# Redesigning a minibinder against 4-hydroxybenzoyl-CoA thioesterase, edit by edit

## The starting design

The target is 4-hydroxybenzoyl-CoA thioesterase from Alphaproteobacteria, an enzyme that cleaves the thioester of 4-hydroxybenzoyl-CoA. The sequence used may be one domain of it.

Target sequence: MFSHKRRVQIEWGHCDPAGIVFNPRFFEYFDWNTALLFEKALGMPKPDVLQTFGGAGIPLVDTRAKFLAPCRYGDVVEITTAIKKLGRSSFEVSHRLHVGDTLAVEGEEVRVWTARDAEGRMRPAPLPDAIVAAFSKEQ

The binder is a minibinder of 81 residues.

Starting binder sequence: MEDEIDYERIRRFLRRLIRSLRLIYGEFSYEIEEEDGEMTVRFFNEDGILVAIVRFGSDGKVKEMRFRFVEDKDLRIFVLQ

Nothing here has been measured at the bench: the poses are computed, and each edit's effect is called from how a structure prediction model scores the interface.

The starting design sits mainly through its strand 4, which runs beside the target strand holding V61 to F67. K63, M65 and F67 of the binder make backbone hydrogen bonds there, to target F67, A65 and T63. M65 also reaches N23, P24 and F27, while R66 forms a salt bridge with target D62. In helix 1, F13 and R16 lean on target F22, and F13 extends to N23 and P24. Just past the strand, F69 covers target L60 and V61. Each mutant below is compared with the working design, the best so far.

## R66L/F67H/R68E

When introduced into this binder, R66L/F67H/R68E is predicted to impair binding to the target severely. The working design stays as it is.

All three residues sit in strand 4. Before the edits, R66 pairs with target D62, F67 lies against F27 and T63 while its backbone bonds to T63, and R68 comes only lightly near V61 and D62. The mutant has no pose the model trusts, so its new contacts can't be read. A likely contributor is charge: the edits remove one positive residue near the acidic D62 and turn another negative. The three changes came together, so the loss can't be assigned to any one of them.

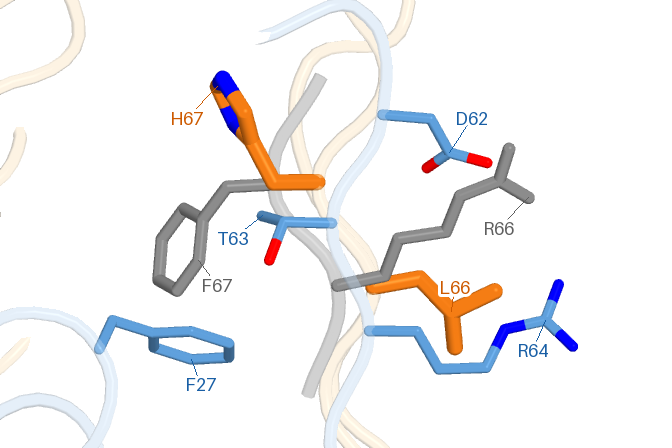
Close-up of R66L and F67H, old side chains gray and new ones orange, with target residues F27, D62, T63 and R64 in blue. In every panel, a dashed line is a polar contact in that particular model; the text follows the consensus of the predictions, so the two can differ.

## F69N

The grip of the F69N variant on the target is predicted to tighten. The edit is carried forward, and N69 joins the working design.

F69 lies in the loop after strand 4, with its ring against target L60 and V61 and its backbone bonded to V61. N69 gives up the ring's packing, but its backbone now bonds to both L60 and V61. Elsewhere, binder R66 comes to rest on D62, and L75 in helix 2 on F27. The backbone pairing seems to matter more here than a large greasy side chain, though the gains elsewhere may carry part of the effect.

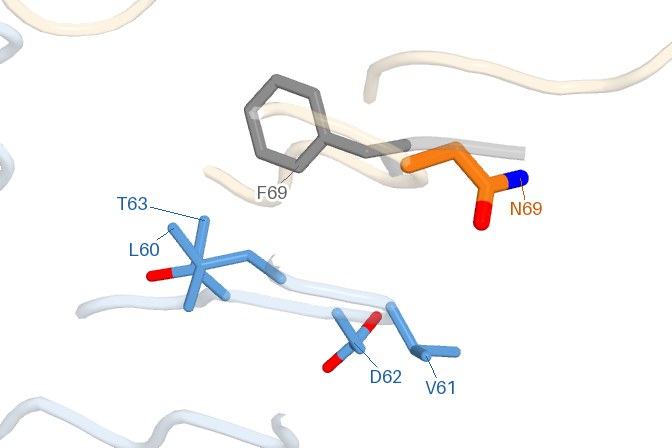
Close-up of F69N with target residues L60, V61, D62 and T63.

## K63L

The predicted binding outcome for K63L, with the working design as the point of comparison, is a wash. K63 is kept.

K63 opens the paired stretch of strand 4 and meets target F67 through a backbone hydrogen bond. L63 makes the same bond. The lysine side chain has no listed contact of its own, which probably explains why swapping a charged chain for a greasy one changes so little.

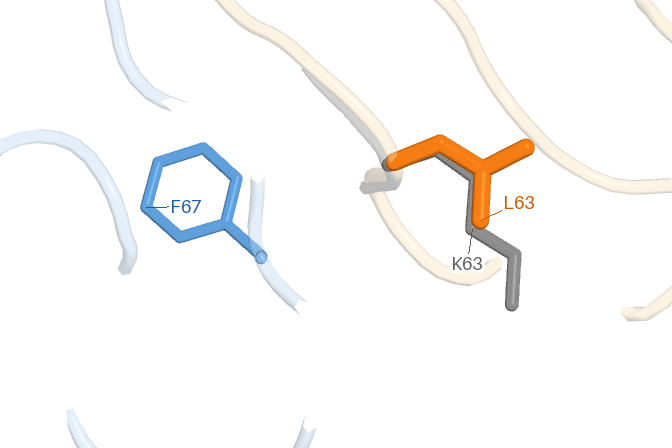
Close-up of K63L with target residue F67.

## Q81I

Against the target, the Q81I variant is predicted to perform worse than the working design, which remains unchanged.

Q81 is the binder's last residue, in the loop after helix 2. It has no steady contact with the target in this version of the design, and neither does I81. The one recorded difference is at a neighbor, F78, which no longer rests on target P24. That is a thin basis for the drop, and the contacts don't really explain it.

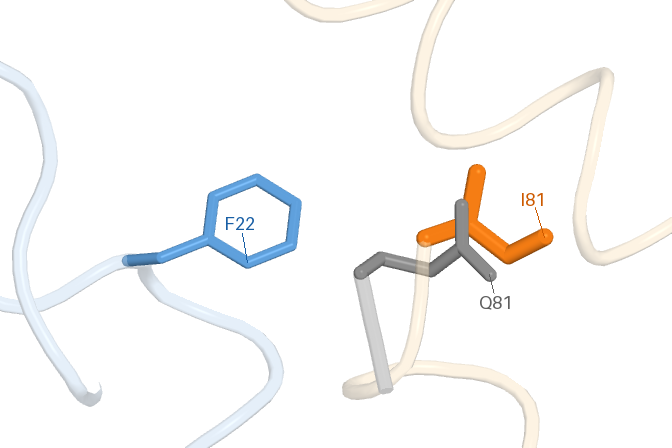
Close-up of Q81I with target residue F22.

## F13Y/E64D/R68E

Incorporating F13Y/E64D/R68E is expected to reduce affinity. None of the three edits is kept.

In helix 1, Y13 still covers target F22 and N23 and adds a hydrogen bond to N23, but it loses P24. In strand 4, D64 lies along target K66 just as E64 did. R68 had only light contact with L60, V61 and D62; E68 puts a negative charge close to the negative D62. That repulsion is a plausible cause, but the edits were made together and the loss can't be pinned on it.

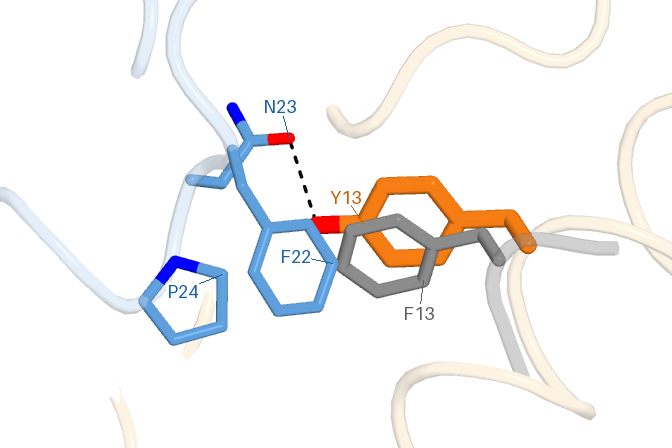
Close-up of F13Y with target residues F22, N23 and P24.

## M65I/F67Y/V79A

Predicted affinity after M65I/F67Y/V79A stands above that of the working design. All three edits are carried forward.

I65 holds the same place as M65, among target N23, P24, F27 and F67, with its backbone still bonded to A65. Y67 likewise keeps F27 and T63 and the backbone bond to T63. In helix 2, A79 stays against R25 and E28, as V79 did, and its backbone now bonds to R25. R68 settles onto D62, while F13 lets go of N23 and F78 of P24. The new backbone bond at position 79 may help, but no variant separates the three edits, so the credit stays shared.

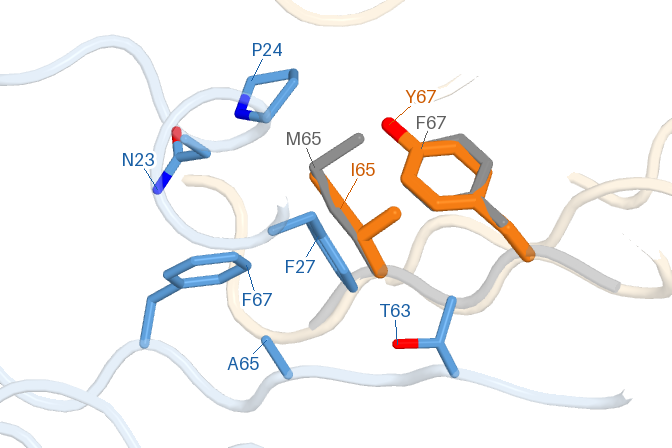
Close-up of M65I and F67Y with target residues N23, P24, F27, T63, A65 and F67.

## F78R

When introduced into this binder, F78R is predicted to impair binding to the target badly. F78 stays.

F78 sits in helix 2 and only grazes target F22 and P24. R78 grazes P24 alone. F13 regains N23, but R66 and R68 both lose their packing against D62. A charged side chain is probably a poor match for the greasy surface of F22 and P24. Still, the direct contact was slight to begin with, so the size of the drop is only partly explained.

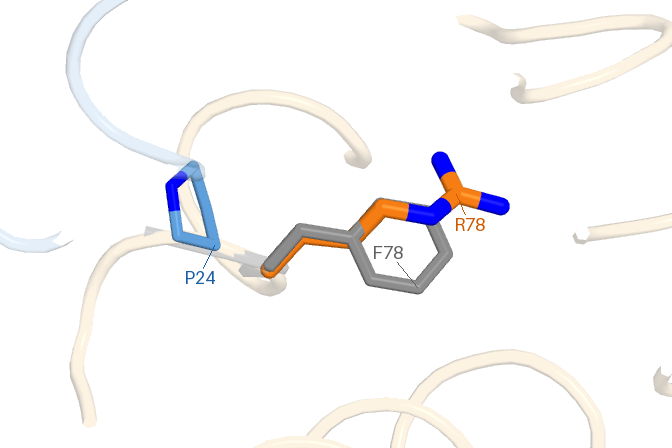
Close-up of F78R with target residue P24.

## R68L

The grip of the R68L variant on the target is predicted neither to tighten nor to loosen. R68 stays in the working design.

By now R68, in strand 4, lies against target D62 and forms a salt bridge with it. L68 keeps the packing but, being uncharged, loses the salt bridge. R66 also stops resting on D62, and L75 on L60. The leucine's remaining contact may make up for the lost charge pairing.

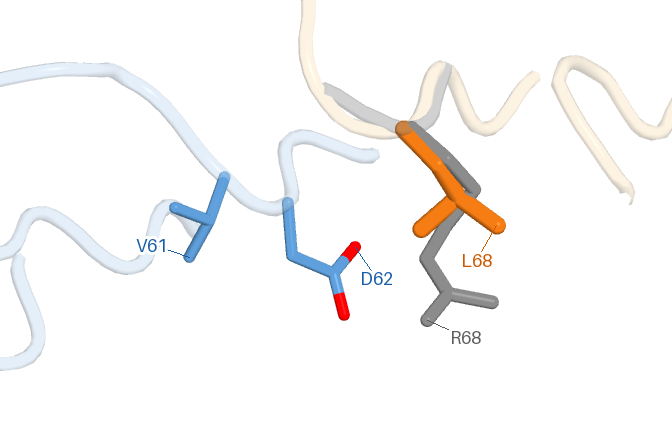
Close-up of R68L with target residues V61 and D62.

## L17F

The predicted binding outcome for L17F, with the working design as the point of comparison, is a wash. L17 is kept.

L17 is in helix 1 and has no steady contact with the target; F17 has none either. The same two contacts drop out as with R68L: R66 on D62 and L75 on L60. A larger greasy residue away from the interface would be expected to matter little, and that fits.

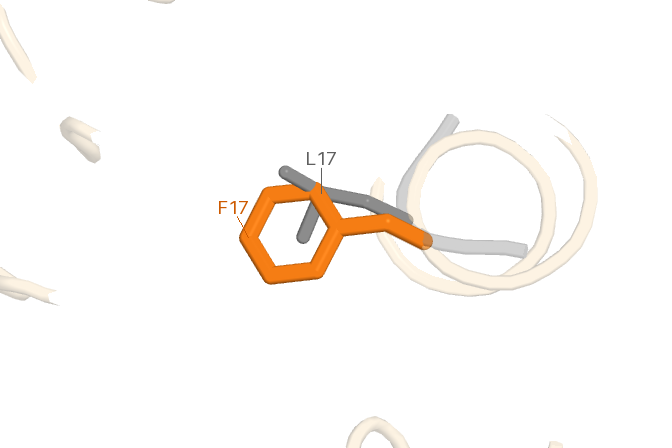
Close-up of L17F, with no target residue close enough to be drawn.

## E64K

Against the target, the E64K variant is predicted to perform on par with the working design. E64 stays.

E64, in strand 4, forms a salt bridge with target R64 and lies along K66. K64 reverses the charge, so it now sits near R64 with like charge and no longer rests on K66. A loss would be the natural guess. That none is predicted suggests this salt bridge adds little to the modelled interface.

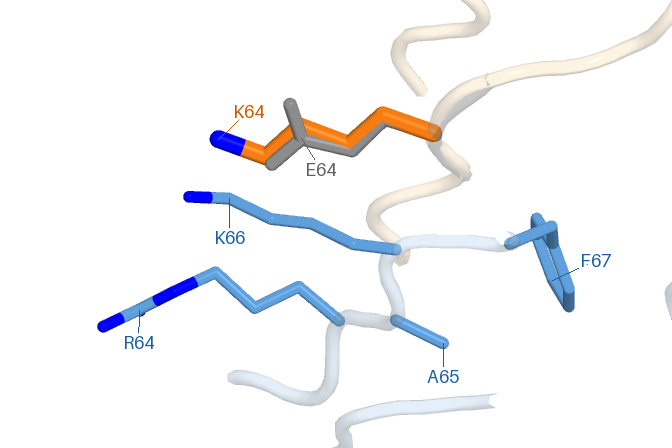
Close-up of E64K with target residues R64, A65, K66 and F67.

## D72L

Incorporating D72L is not expected to alter affinity. The working design keeps D72.

D72, in helix 2, has a mixed position: it forms a salt bridge with target K46 but lies close to D31, which carries the same negative charge. L72 gives up both interactions and only brushes D31. R66 loses its packing on D62, and L75 on L60. An attraction and a repulsion removed together may roughly cancel.

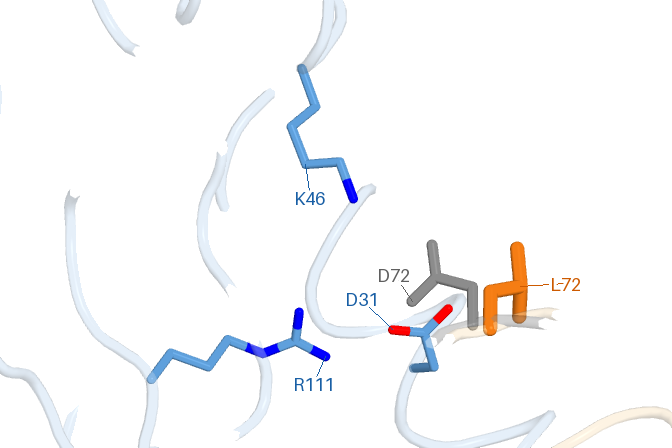
Close-up of D72L with target residues D31, K46 and R111.

## E64T

Predicted affinity after E64T stands level with that of the working design. E64 is again retained.

T64 is uncharged, so the salt bridge with target R64 goes, while the contact with K66 remains. With glutamate, lysine and threonine all predicted to do about equally well, the charge at this strand position appears to count for little.

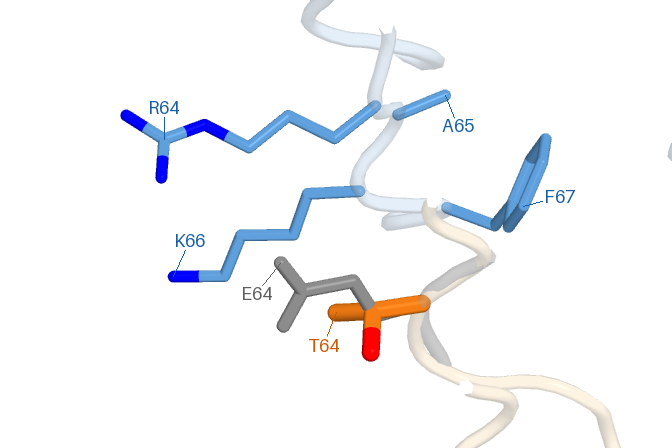
Close-up of E64T with target residues R64, A65, K66 and F67.

## K63P

When introduced into this binder, K63P is predicted to impair binding to the target severely. The working design keeps K63.

The edit falls where strand 4 bonds, backbone to backbone, with target F67. The model gives no trustworthy pose for P63, so what replaces that bond is unknown. Proline is a poor fit in a paired strand, which is the likely reason. L63, which kept the backbone bond, cost nothing.

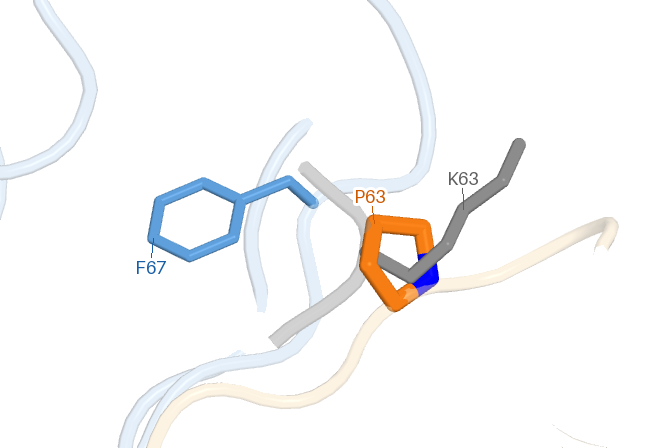
Close-up of K63P with target residue F67.

## F78L

The grip of the F78L variant on the target is predicted neither to tighten nor to loosen. F78 is kept.

L78 grazes target F22 and P24 just as F78 does. Set beside F78R, this suggests that the helix 2 position needs a greasy side chain, but not necessarily an aromatic one.

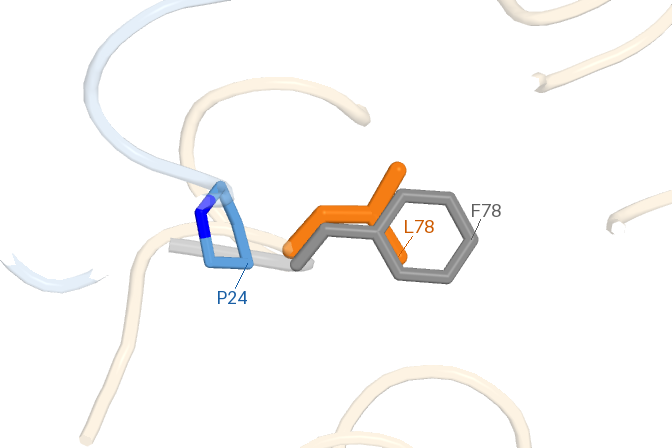
Close-up of F78L with target residue P24.

## V62I/N69Y/Q81M

The predicted binding outcome for V62I/N69Y/Q81M, with the working design as the point of comparison, is a heavy loss. None of the edits is kept.

I62, in the loop before strand 4, holds target N23 and F67 as V62 did. Y69 keeps the backbone bond to V61 and adds packing on it. The clearest local change is at position 81. In the current working design, Q81 makes a hydrogen bond to the backbone of target C15 and rests on F22; M81, which lacks a polar side chain to replace that bond, has no steady contact. R68 also loses its salt bridge with D62. Position 81 is therefore a suspect, but the three edits aren't separated.

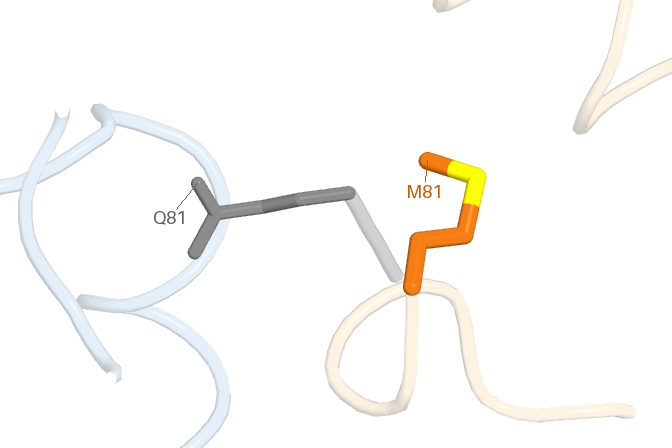
Close-up of Q81M, the old binder laid onto the new pose, with no target residue close enough to be drawn.

## L75S

Against the target, the L75S variant is predicted to perform far worse than the working design. L75 stays.

L75, in helix 2, sits against target F27, D31 and L60. S75 merely brushes D31. F13 picks up N23, and F78 picks up F27 and E28, but A79 loses its packing on R25 and E28. Serine is probably too small and too polar to fill the space beside F27 and L60, and the new contacts don't make up for it.

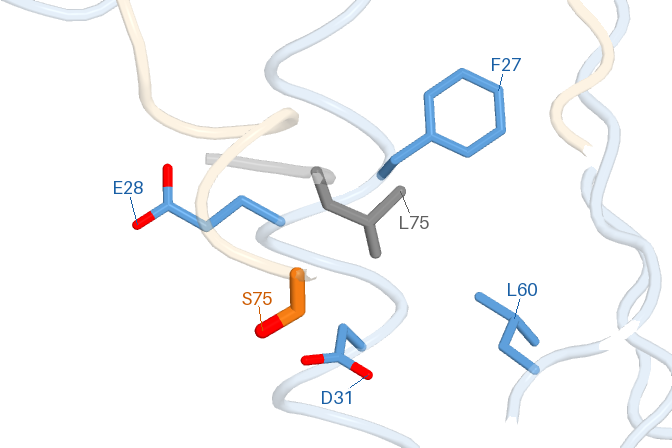
Close-up of L75S with target residues F27, E28, D31 and L60.

## R68L/V70I/A79T

Incorporating R68L/V70I/A79T is expected to reduce affinity. The working design is left unchanged.

The whole pose shifts. L68 only skims V61 and D62, without the salt bridge. I70, in the loop after strand 4, rests on L60 and V61 but loses the backbone bond to L60. T79 loses the backbone bond to R25 and just grazes E28. L75 also comes away from F27. R68L alone was predicted neutral, so the loss more likely comes from V70I, A79T or the combination, and the contacts can't say which.

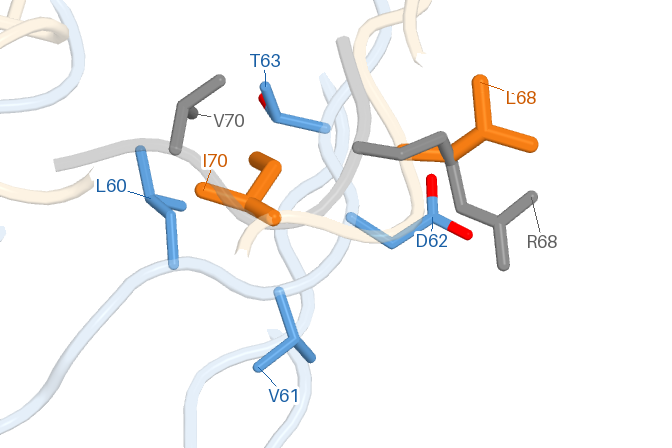
Close-up of R68L and V70I with target residues L60, V61, D62 and T63.

## The final design

The best design overall is the starting binder with M65I, F67Y, F69N and V79A. It is predicted to bind far better than the start, in a confidently modelled pose.

Final binder sequence: MEDEIDYERIRRFLRRLIRSLRLIYGEFSYEIEEEDGEMTVRFFNEDGILVAIVRFGSDGKVKEIRYRNVEDKDLRIFALQ

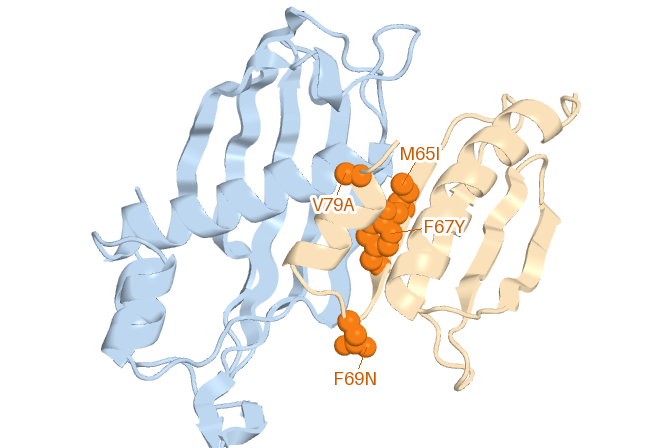
The whole final complex, target pale blue and binder pale orange, with the side chains that differ from the start as orange spheres.

## What this target wants from a binder

The predictions favor a strand laid along target V61 to F67, held by backbone hydrogen bonds from binder positions 63, 65, 67 and 69. Side chains at 63 can vary, but proline is to be avoided. Position 64 tolerates negative, positive and neutral residues.

Position 65 suits a greasy side chain among N23, P24, F27 and F67, and position 67 an aromatic one over F27 and T63. Isoleucine and tyrosine arrived there together with A79, so their separate worth is unknown. Near the acidic D62, arginine at 66 is a sensible choice, though it was only tested within a failed group. Position 68 accepts arginine or leucine; glutamate appeared only in groups that did worse. At 69, asparagine is favored over phenylalanine.

In helix 2, the predictions favor leucine at 75, against F27 and L60, and a greasy residue at 78. Serine at 75 and arginine at 78 are best avoided. Alanine suits 79, beside R25 and E28, while threonine there is doubtful. Glutamine is the safer choice at 81, since isoleucine alone, and methionine in a group, both did worse.